# Designing an antibody Fv against a Pseudomonas AsnC-family regulator

The target is an AsnC-family transcriptional regulator from Pseudomonas: MRKLERRGVIRGYGAIIDQHKVAPGVSLLVLAALSNQSGRAAQKAFEATLHNCPEVHECQLISGHFDYSLRLHCRDMEHYRLLSERWMNDDTLHIDKLVAHPVLAEVKTMAR

The starting Fv, numbered sequentially along each chain, is: VH: QITLKESGPTLVKPTQTLTLTCTVSGFSLTSYAVHWIRQPPGKALEWLGVIYVKGTTNYNAAFMSRLTITKDNSKNQVVLTMNNMDPVDTATYYCARLLHSLYILDYWGQGTLVTVSS VL: DIQMTQSPSSLSASVGDRVTITCKASQDIYYFLAWYQQKPGKAPKLLIYDGTKRYTGVPDRFSGSGYGTDFTFTISSLQPEDIATYFCQQYTNSPWTFGQGTKLEIK

Predicted complex (target, then binder):
Amino acid sequence: MRKLERRGVIRGYGAIIDQHKVAPGVSLLVLAALSNQSGRAAQKAFEATLHNCPEVHECQLISGHFDYSLRLHCRDMEHYRLLSERWMNDDTLHIDKLVAHPVLAEVKTMAR
Amino acid sequence: QITLKESGPTLVKPTQTLTLTCTVSGFSLTSYAVHWIRQPPGKALEWLGVIYVKGTTNYNAAFMSRLTITKDNSKNQVVLTMNNMDPVDTATYYCARLLHSLYILDYWGQGTLVTVSS
Amino acid sequence: DIQMTQSPSSLSASVGDRVTITCKASQDIYYFLAWYQQKPGKAPKLLIYDGTKRYTGVPDRFSGSGYGTDFTFTISSLQPEDIATYFCQQYTNSPWTFGQGTKLEIK
């Protein structure tokens, strides 16, 4: 283990938490598409907004019809609706589409 | 440095139209929304409305019938127009910048007191 | 509209004292609450946002707590320059609404 840490293969350790035992809420997978004419300034603004958003636990830049995949944890769906409306109303983010999928179960997960 | 400054008349007669200008410096109206808020003497702040980067607006329903917010990006100006002023509209009027990444009002103007009386 | 009820309306304390101000929302606002400081004749200054987070440059003695409807603002050790009116503000729904304020004076 120490050899893998010195080589940078192991970047850290983390706990797997059952979120339902810690706090009530809903986990969501959200796909976001920015407009094609948004440019890098809008991408940086979008990513900065996500970094400052405690509900956003993961964010990946992805290929295909969507630009970002987000993992969120919100108190309820109304909480998510309020949050997403703020993002959609922020013209500097140039969000074309948000598609939200509530997570029904964690079938398999990976510790970090 | 980032500044906002409200300017316009300090005395308005009842029924007249108030026009206030918020002049901004140190940031662009193409990147930040601007809100208008007022404070009657000795009372709580009242949110009036916002103009977003694209020029769309959202108004407090209590003022919606007589309130208009516009802007000119090239002049760095946001304009508040409020029709049919009444003595109860006497207040200090502020403009404030929205920091969209945190969704907060991070910079406020110094405010301008508008007195509505005969 | 969401009513923000703040208490106390005024407070007198000594330098070094711990000061606590409360704010209650008439409905669930999650964590979308800010605390401001306003000195006479000046515009409000943001201190706390999202219920608990200190804005840039705000001293450690200022803190916030709460979620949902009940929120608390604390000054851990009162300083002479902290004489001001403090108020909360919700930003979940239009219209954004503010507490009436707590006037803080030093004995």

All structures and binding outcomes here are computed predictions, untested by experiment.

## Around target Arg86 and Asp90

Q: What happens with heavy-chain H100S and light-chain Y91E?

A: The pair is predicted to improve binding and is kept, forming the parent for the next mutant. Light-chain Tyr91 only grazes target Arg86, whereas Glu91 forms a salt bridge with it. Heavy-chain Ser100 stays against target Asp90 but loses histidine's hydrogen bond to Thr92. Either mutation could account for the gain.

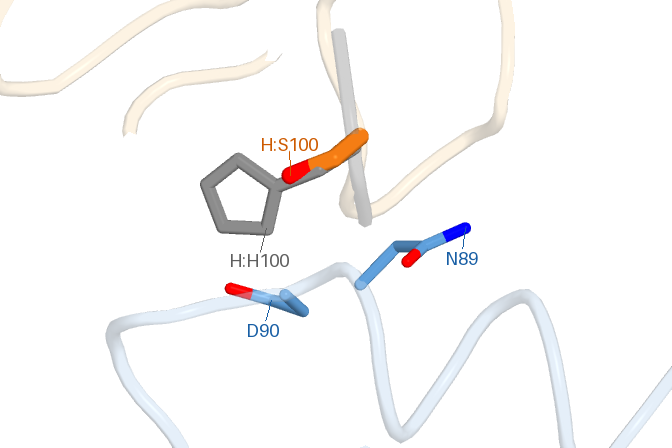
Heavy-chain H100S near target Asn89 and Asp90, with the old side chain gray, the new one orange and target residues blue. Each close-up shows one of several predicted models, with close polar atoms joined by dashes; only those that persist from model to model count as bonds in the text.

Q: How do heavy-chain K54D and light-chain N93I fare?

A: They are predicted to diminish binding sharply, so the parent stays. Its heavy-chain Lys54 brushes target Asp91, and its light-chain Asn93 skims target Glu78 and Arg81. The mutant cannot be placed reliably, but an acid beside Asp91 may be repelled.

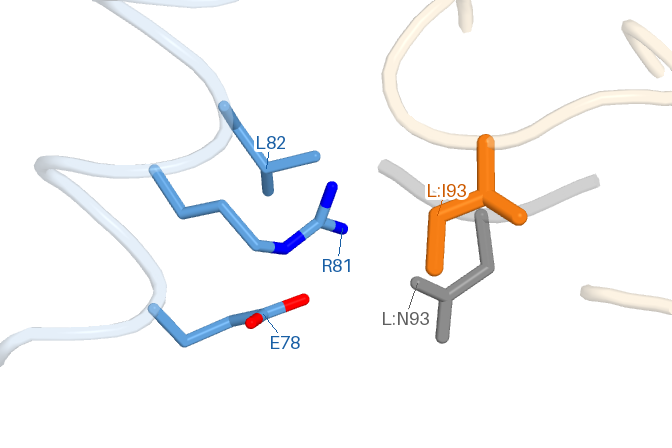
Light-chain N93I beside target Glu78, Arg81 and Leu82.

Q: What about heavy-chain K54S with S100R?

A: Predicted binding is greatly impaired, and both are dropped. No dependable pose emerges. Removing the lysine may cost attraction to target Asp91, while arginine could be awkward where serine fits against target Asp90, despite its complementary charge.

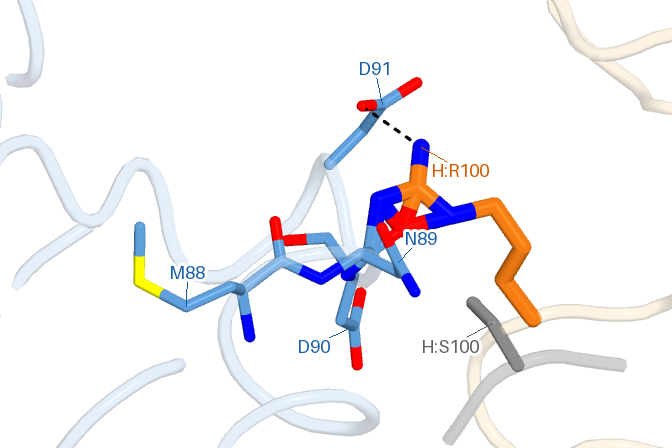
Heavy-chain S100R near target Asn89, Asp90 and Asp91.

Q: What follows from heavy-chain Y52D and light-chain D50N?

A: This mutant is predicted to impair binding and is set aside. In the parent, heavy-chain Tyr52 lightly touches target Asn89, and light-chain Asp50 forms a salt bridge with target Arg86. The mutations add an acid near an acidic patch and neutralize a partner of Arg86, but the uncertain pose leaves the cause open.

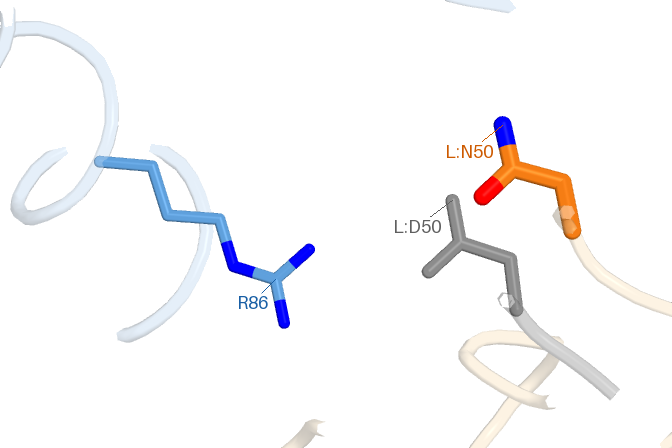
Light-chain D50N beside target Arg86.

## CDR-L1 and the CDR3 loops

Q: What does light-chain Y30K do alone?

A: It is predicted to diminish binding severely and is not kept. Tyr30 rests against target Arg75, Asp76, His79 and Leu82 and hydrogen-bonds to Asp76. Lysine yields no trustworthy pose, perhaps because it lacks the broad ring and hydroxyl that serve those contacts.

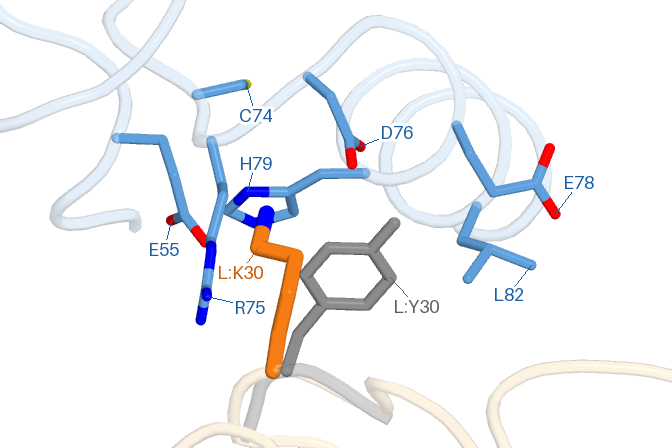
Light-chain Y30K overlaid on the parent's pose, near target Arg75, Asp76, His79 and Leu82.

Q: How does heavy-chain S100Y with L102D compare?

A: Binding is predicted to be impaired, so the parent remains. Tyr100 packs against target Asn89 as well as Asp90, and position 102 trades a faint contact with target Arg86 for one with Asn52. Light-chain Lys53 gains a hydrogen bond to that asparagine's backbone. These contacts do not explain the decline.

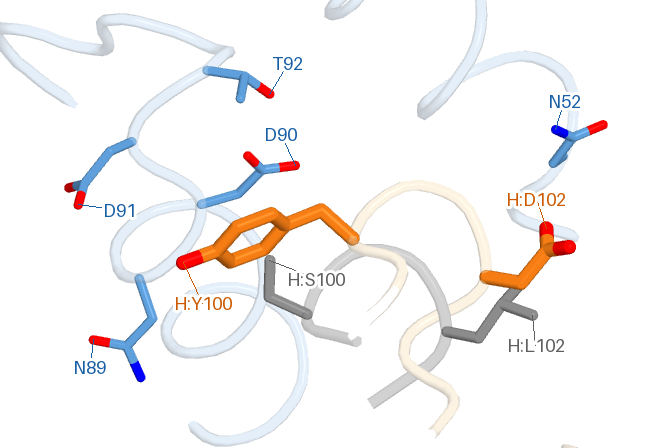
Heavy-chain S100Y and L102D with target Asn52, Asn89 and Asp90.

Q: What is the effect of light-chain N93K?

A: Predicted binding is about unchanged, and Asn93 stays. Lysine turns a glancing contact with target Glu78 into a salt bridge, and new contacts appear with target Pro54 and Asp91. However, light-chain Asp50 and Glu91 lose their salt bridges to target Arg86, with Glu91 making a backbone hydrogen bond instead. Gains and losses may cancel.

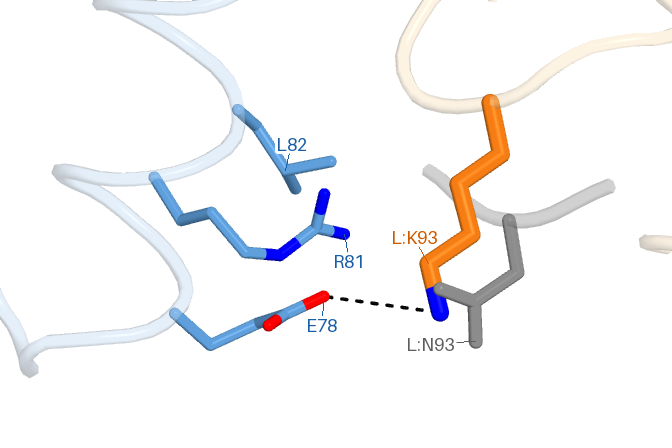
Light-chain N93K beside target Glu78, Arg81 and Leu82.

Q: What if heavy-chain Y103E joins light-chain E91D?

A: Together they are predicted to impair binding greatly, and neither is kept. In the parent, heavy-chain Tyr103 packs against target Arg86 while light-chain Glu91 pairs with its charge. The mutant's placement is unreliable. Ringing an arginine with acids may be no substitute for aromatic packing, though aspartate's shorter reach could also matter.

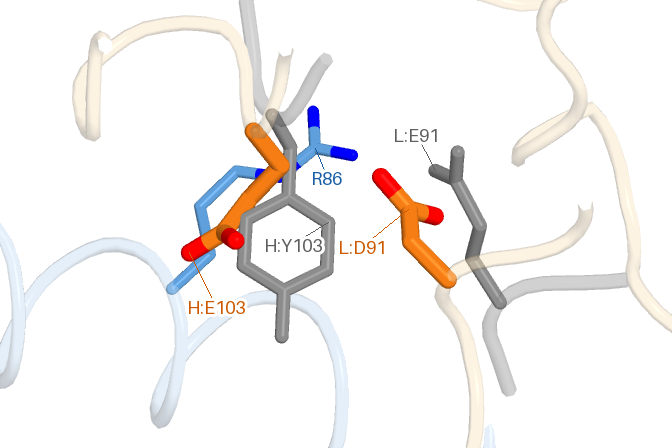
Heavy-chain Y103E and light-chain E91D around target Arg86.

Q: How does light-chain Y30W fare?

A: Predicted binding is strongly diminished, so Tyr30 stays. No convincing complex results. Tryptophan is aromatic, but it is bulkier and lacks tyrosine's hydroxyl, which suggests that shape and the hydrogen bond to target Asp76 matter here.

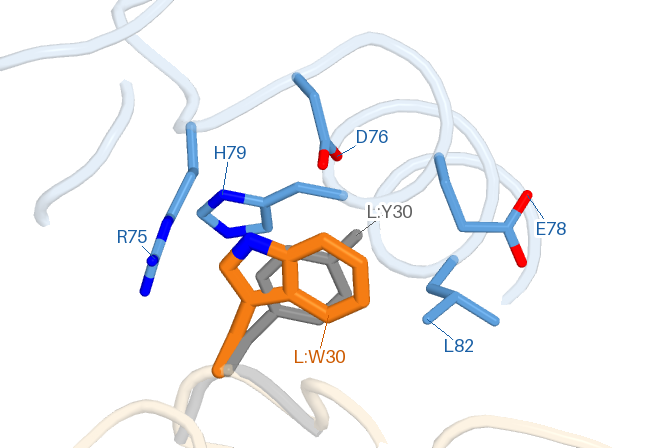
Light-chain Y30W overlaid on the parent's pose, near target Arg75, Asp76 and His79.

Q: And heavy-chain V53Y with light-chain Y30L?

A: This pair is predicted to impair binding severely and is discarded. The pose is uncertain. Leucine removes light-chain Tyr30's ring and hydroxyl, while a large ring replaces heavy-chain Val53 against target Asp91. Either change could be responsible.

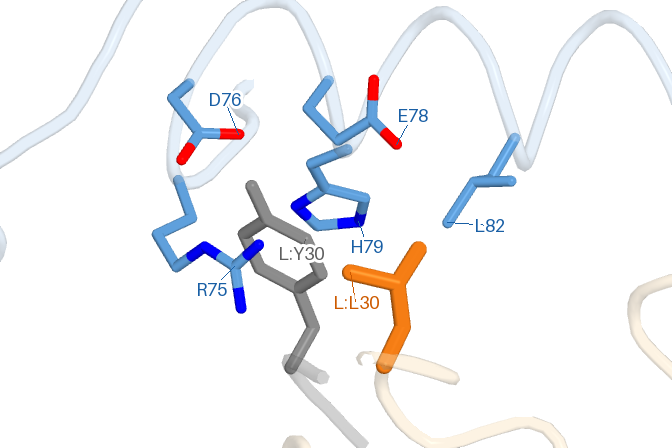
Light-chain Y30L near target Arg75, Asp76, His79 and Leu82.

## Along the target helix from Glu78 to Arg86

Q: What comes of light-chain D50Y with E91N?

A: Predicted binding holds roughly level, and the parent is retained. Both salt bridges to target Arg86 vanish as the pose shifts. Tyr50 instead packs against target Pro54 and hydrogen-bonds to the Asn52 backbone, while light-chain Asn91 makes a backbone hydrogen bond with Arg86. The heavy chain gains contacts with target Ala48, Asp91 and Thr92, so the salt bridges appear replaceable.

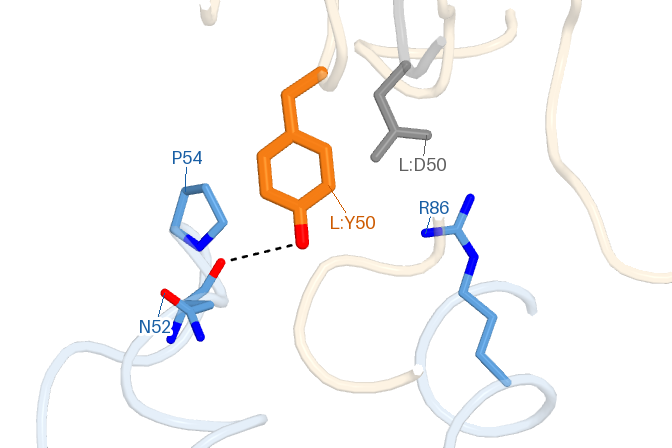
Light-chain D50Y with target Asn52, Pro54 and Arg86.

Q: How do heavy-chain V53Y and light-chain T92R perform?

A: They are predicted to diminish binding greatly and are dropped. In the parent, heavy-chain Val53 sits against target Asp91 and light-chain Thr92 against target Leu82. Both replacements are much larger, so crowding is plausible, although there is no reliable pose to show it.

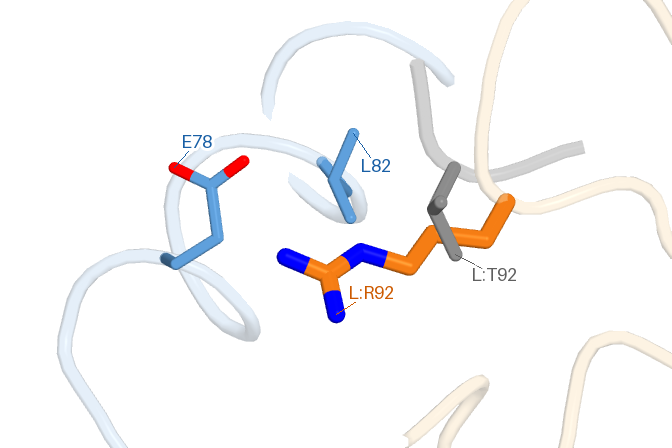
Light-chain T92R beside target Glu78 and Leu82.

Q: What about heavy-chain V53H and light-chain T92F?

A: Predicted binding is again heavily impaired, leaving the parent in place. The mutant has no well-defined position on the target. Different chemistry with the same result hints that at least one of these sites needs a compact side chain.

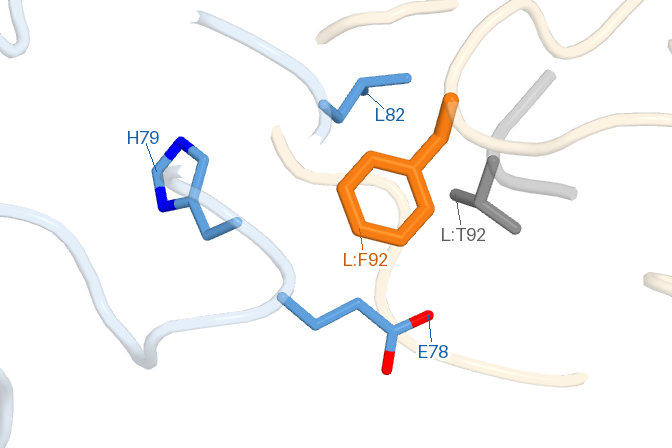
Light-chain T92F beside target Glu78, His79 and Leu82.

Q: What does light-chain F32W do?

A: It is predicted to boost binding greatly, and this mutant becomes the parent. Phe32 lies against target His79, Leu82 and Arg86, and the larger Trp32 also reaches Leu83. The pose shifts: heavy-chain Val53 and Lys54 gain backbone hydrogen bonds with target Asp91, and Val53 meets target Thr92. The salt bridges to Arg86 are lost, as is light-chain Thr92's packing against Leu82. Broader coverage of the helix and a closer heavy-chain fit apparently outweigh those losses.

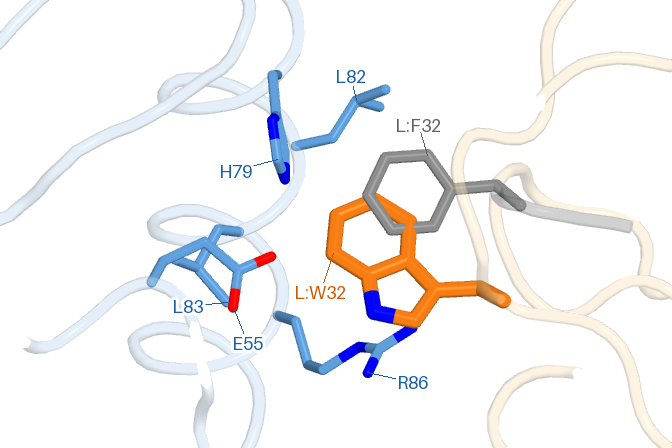
Light-chain F32W with target His79, Leu82, Leu83 and Arg86.

## Facing target Asn89 to Thr92

Q: What happens with heavy-chain A33I and T56R?

A: The pair is predicted to improve binding, and both mutations join the parent. Neither original residue touches the target steadily. Ile33 now packs against target Asp90 and Thr92, and Arg56 hydrogen-bonds to the backbone of target Asn89. Heavy-chain Ser100 adds a backbone hydrogen bond with target Thr49. The longer side chains seem to bridge gaps, though their separate contributions are unknown.

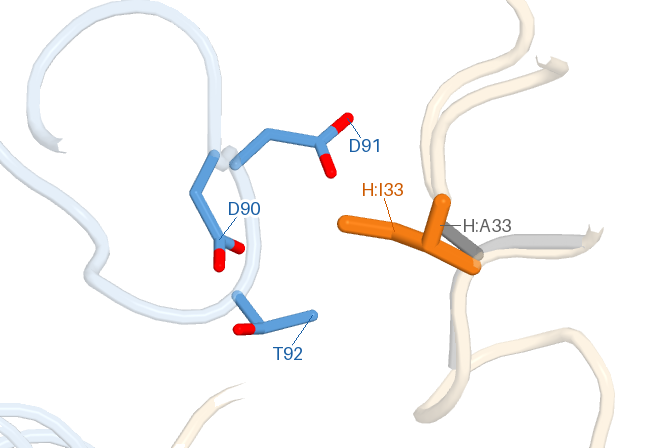
Heavy-chain A33I beside target Asp90, Asp91 and Thr92.

Q: How does heavy-chain Y52W compare?

A: Predicted binding barely moves, so Tyr52 stays. Tyrosine packs against target Asn89 and Asp90, whereas tryptophan contacts Asn89 and Asp91 and hydrogen-bonds to the Asn89 backbone. Heavy-chain Arg56 also settles against Asn89. The exchange appears roughly even.

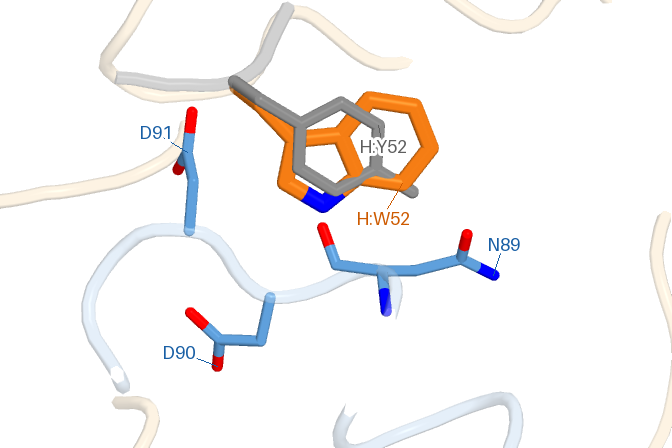
Heavy-chain Y52W beside target Asn89, Asp90 and Asp91.

Q: What follows from heavy-chain R56H and light-chain W32D?

A: They are predicted to impair binding drastically and are not carried forward. No credible pose remains. Aspartate probably cannot replace tryptophan's packing across target His79, Leu82, Leu83 and Arg86, and histidine may fall short of the Asn89 backbone that arginine reaches.

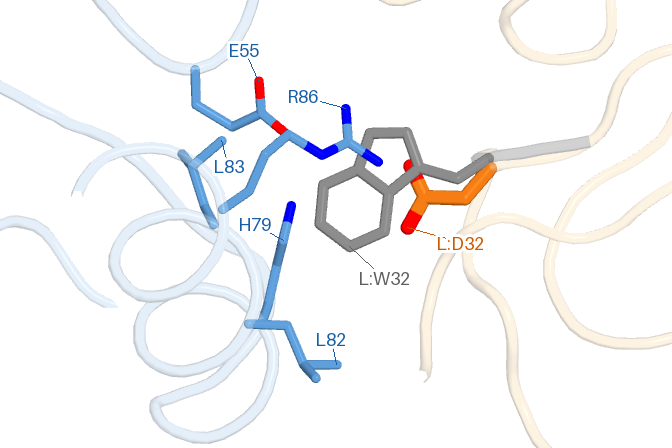
Light-chain W32D overlaid on the parent's pose, near target His79, Leu82, Leu83 and Arg86.

Q: What about heavy-chain Y52K with light-chain N93K?

A: Binding is predicted to stay about the same, and the parent stands. Heavy-chain Lys52 contacts target Asn89 and Asp91 and hydrogen-bonds to the Asn89 backbone, while heavy-chain Arg56 loses its bond there. Light-chain Lys93 packs against target Leu82, which asparagine only brushes, and forms a salt bridge with Glu78. Its proximity to the target's positive Arg81 may offset that attraction.

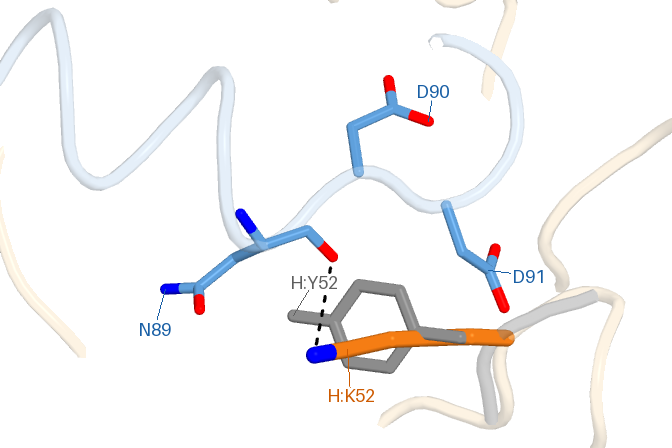
Heavy-chain Y52K beside target Asn89, Asp90 and Asp91.

## The whole interface

The best design combines heavy-chain A33I, T56R and H100S with light-chain F32W and Y91E, which together are predicted to boost binding greatly over the start, with a confidently modelled interface.

Its sequence is: VH: QITLKESGPTLVKPTQTLTLTCTVSGFSLTSYIVHWIRQPPGKALEWLGVIYVKGRTNYNAAFMSRLTITKDNSKNQVVLTMNNMDPVDTATYYCARLLSSLYILDYWGQGTLVTVSS VL: DIQMTQSPSSLSASVGDRVTITCKASQDIYYWLAWYQQKPGKAPKLLIYDGTKRYTGVPDRFSGSGYGTDFTFTISSLQPEDIATYFCQQETNSPWTFGQGTKLEIK

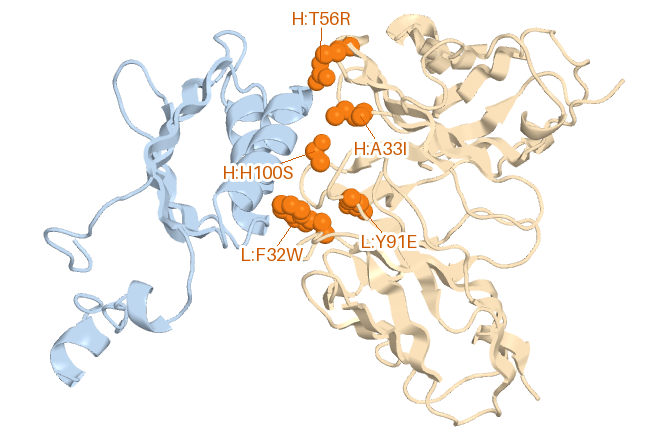
The final complex, with the target pale blue, the binder pale orange and side chains that differ from the start as orange spheres.

The predictions favor an aromatic core against the target's Arg75 to Arg86 stretch. Light-chain Tyr30 supplies packing and a hydrogen bond to target Asp76, light-chain Trp32 covers the helix, and heavy-chain Tyr103 rests against target Arg86. Around this core, light-chain Tyr31 meets target Pro54 and Glu55, while light-chain Asp28 and Tyr67 engage target Arg75.

Opposite target Asn89 to Thr92, they favor packing and hydrogen bonds from heavy-chain Ile33, Val53, Lys54, Arg56 and Ser100. Heavy-chain position 52 also accepts tryptophan or lysine, and salt bridges to target Arg86 or Glu78 appear optional.

The predictions argue against replacing light-chain Tyr30. With less certainty, because the mutations come in pairs, they also disfavor acids in place of the core aromatics, loss of heavy-chain Lys54, and bulky residues at heavy-chain 53 and light-chain 92.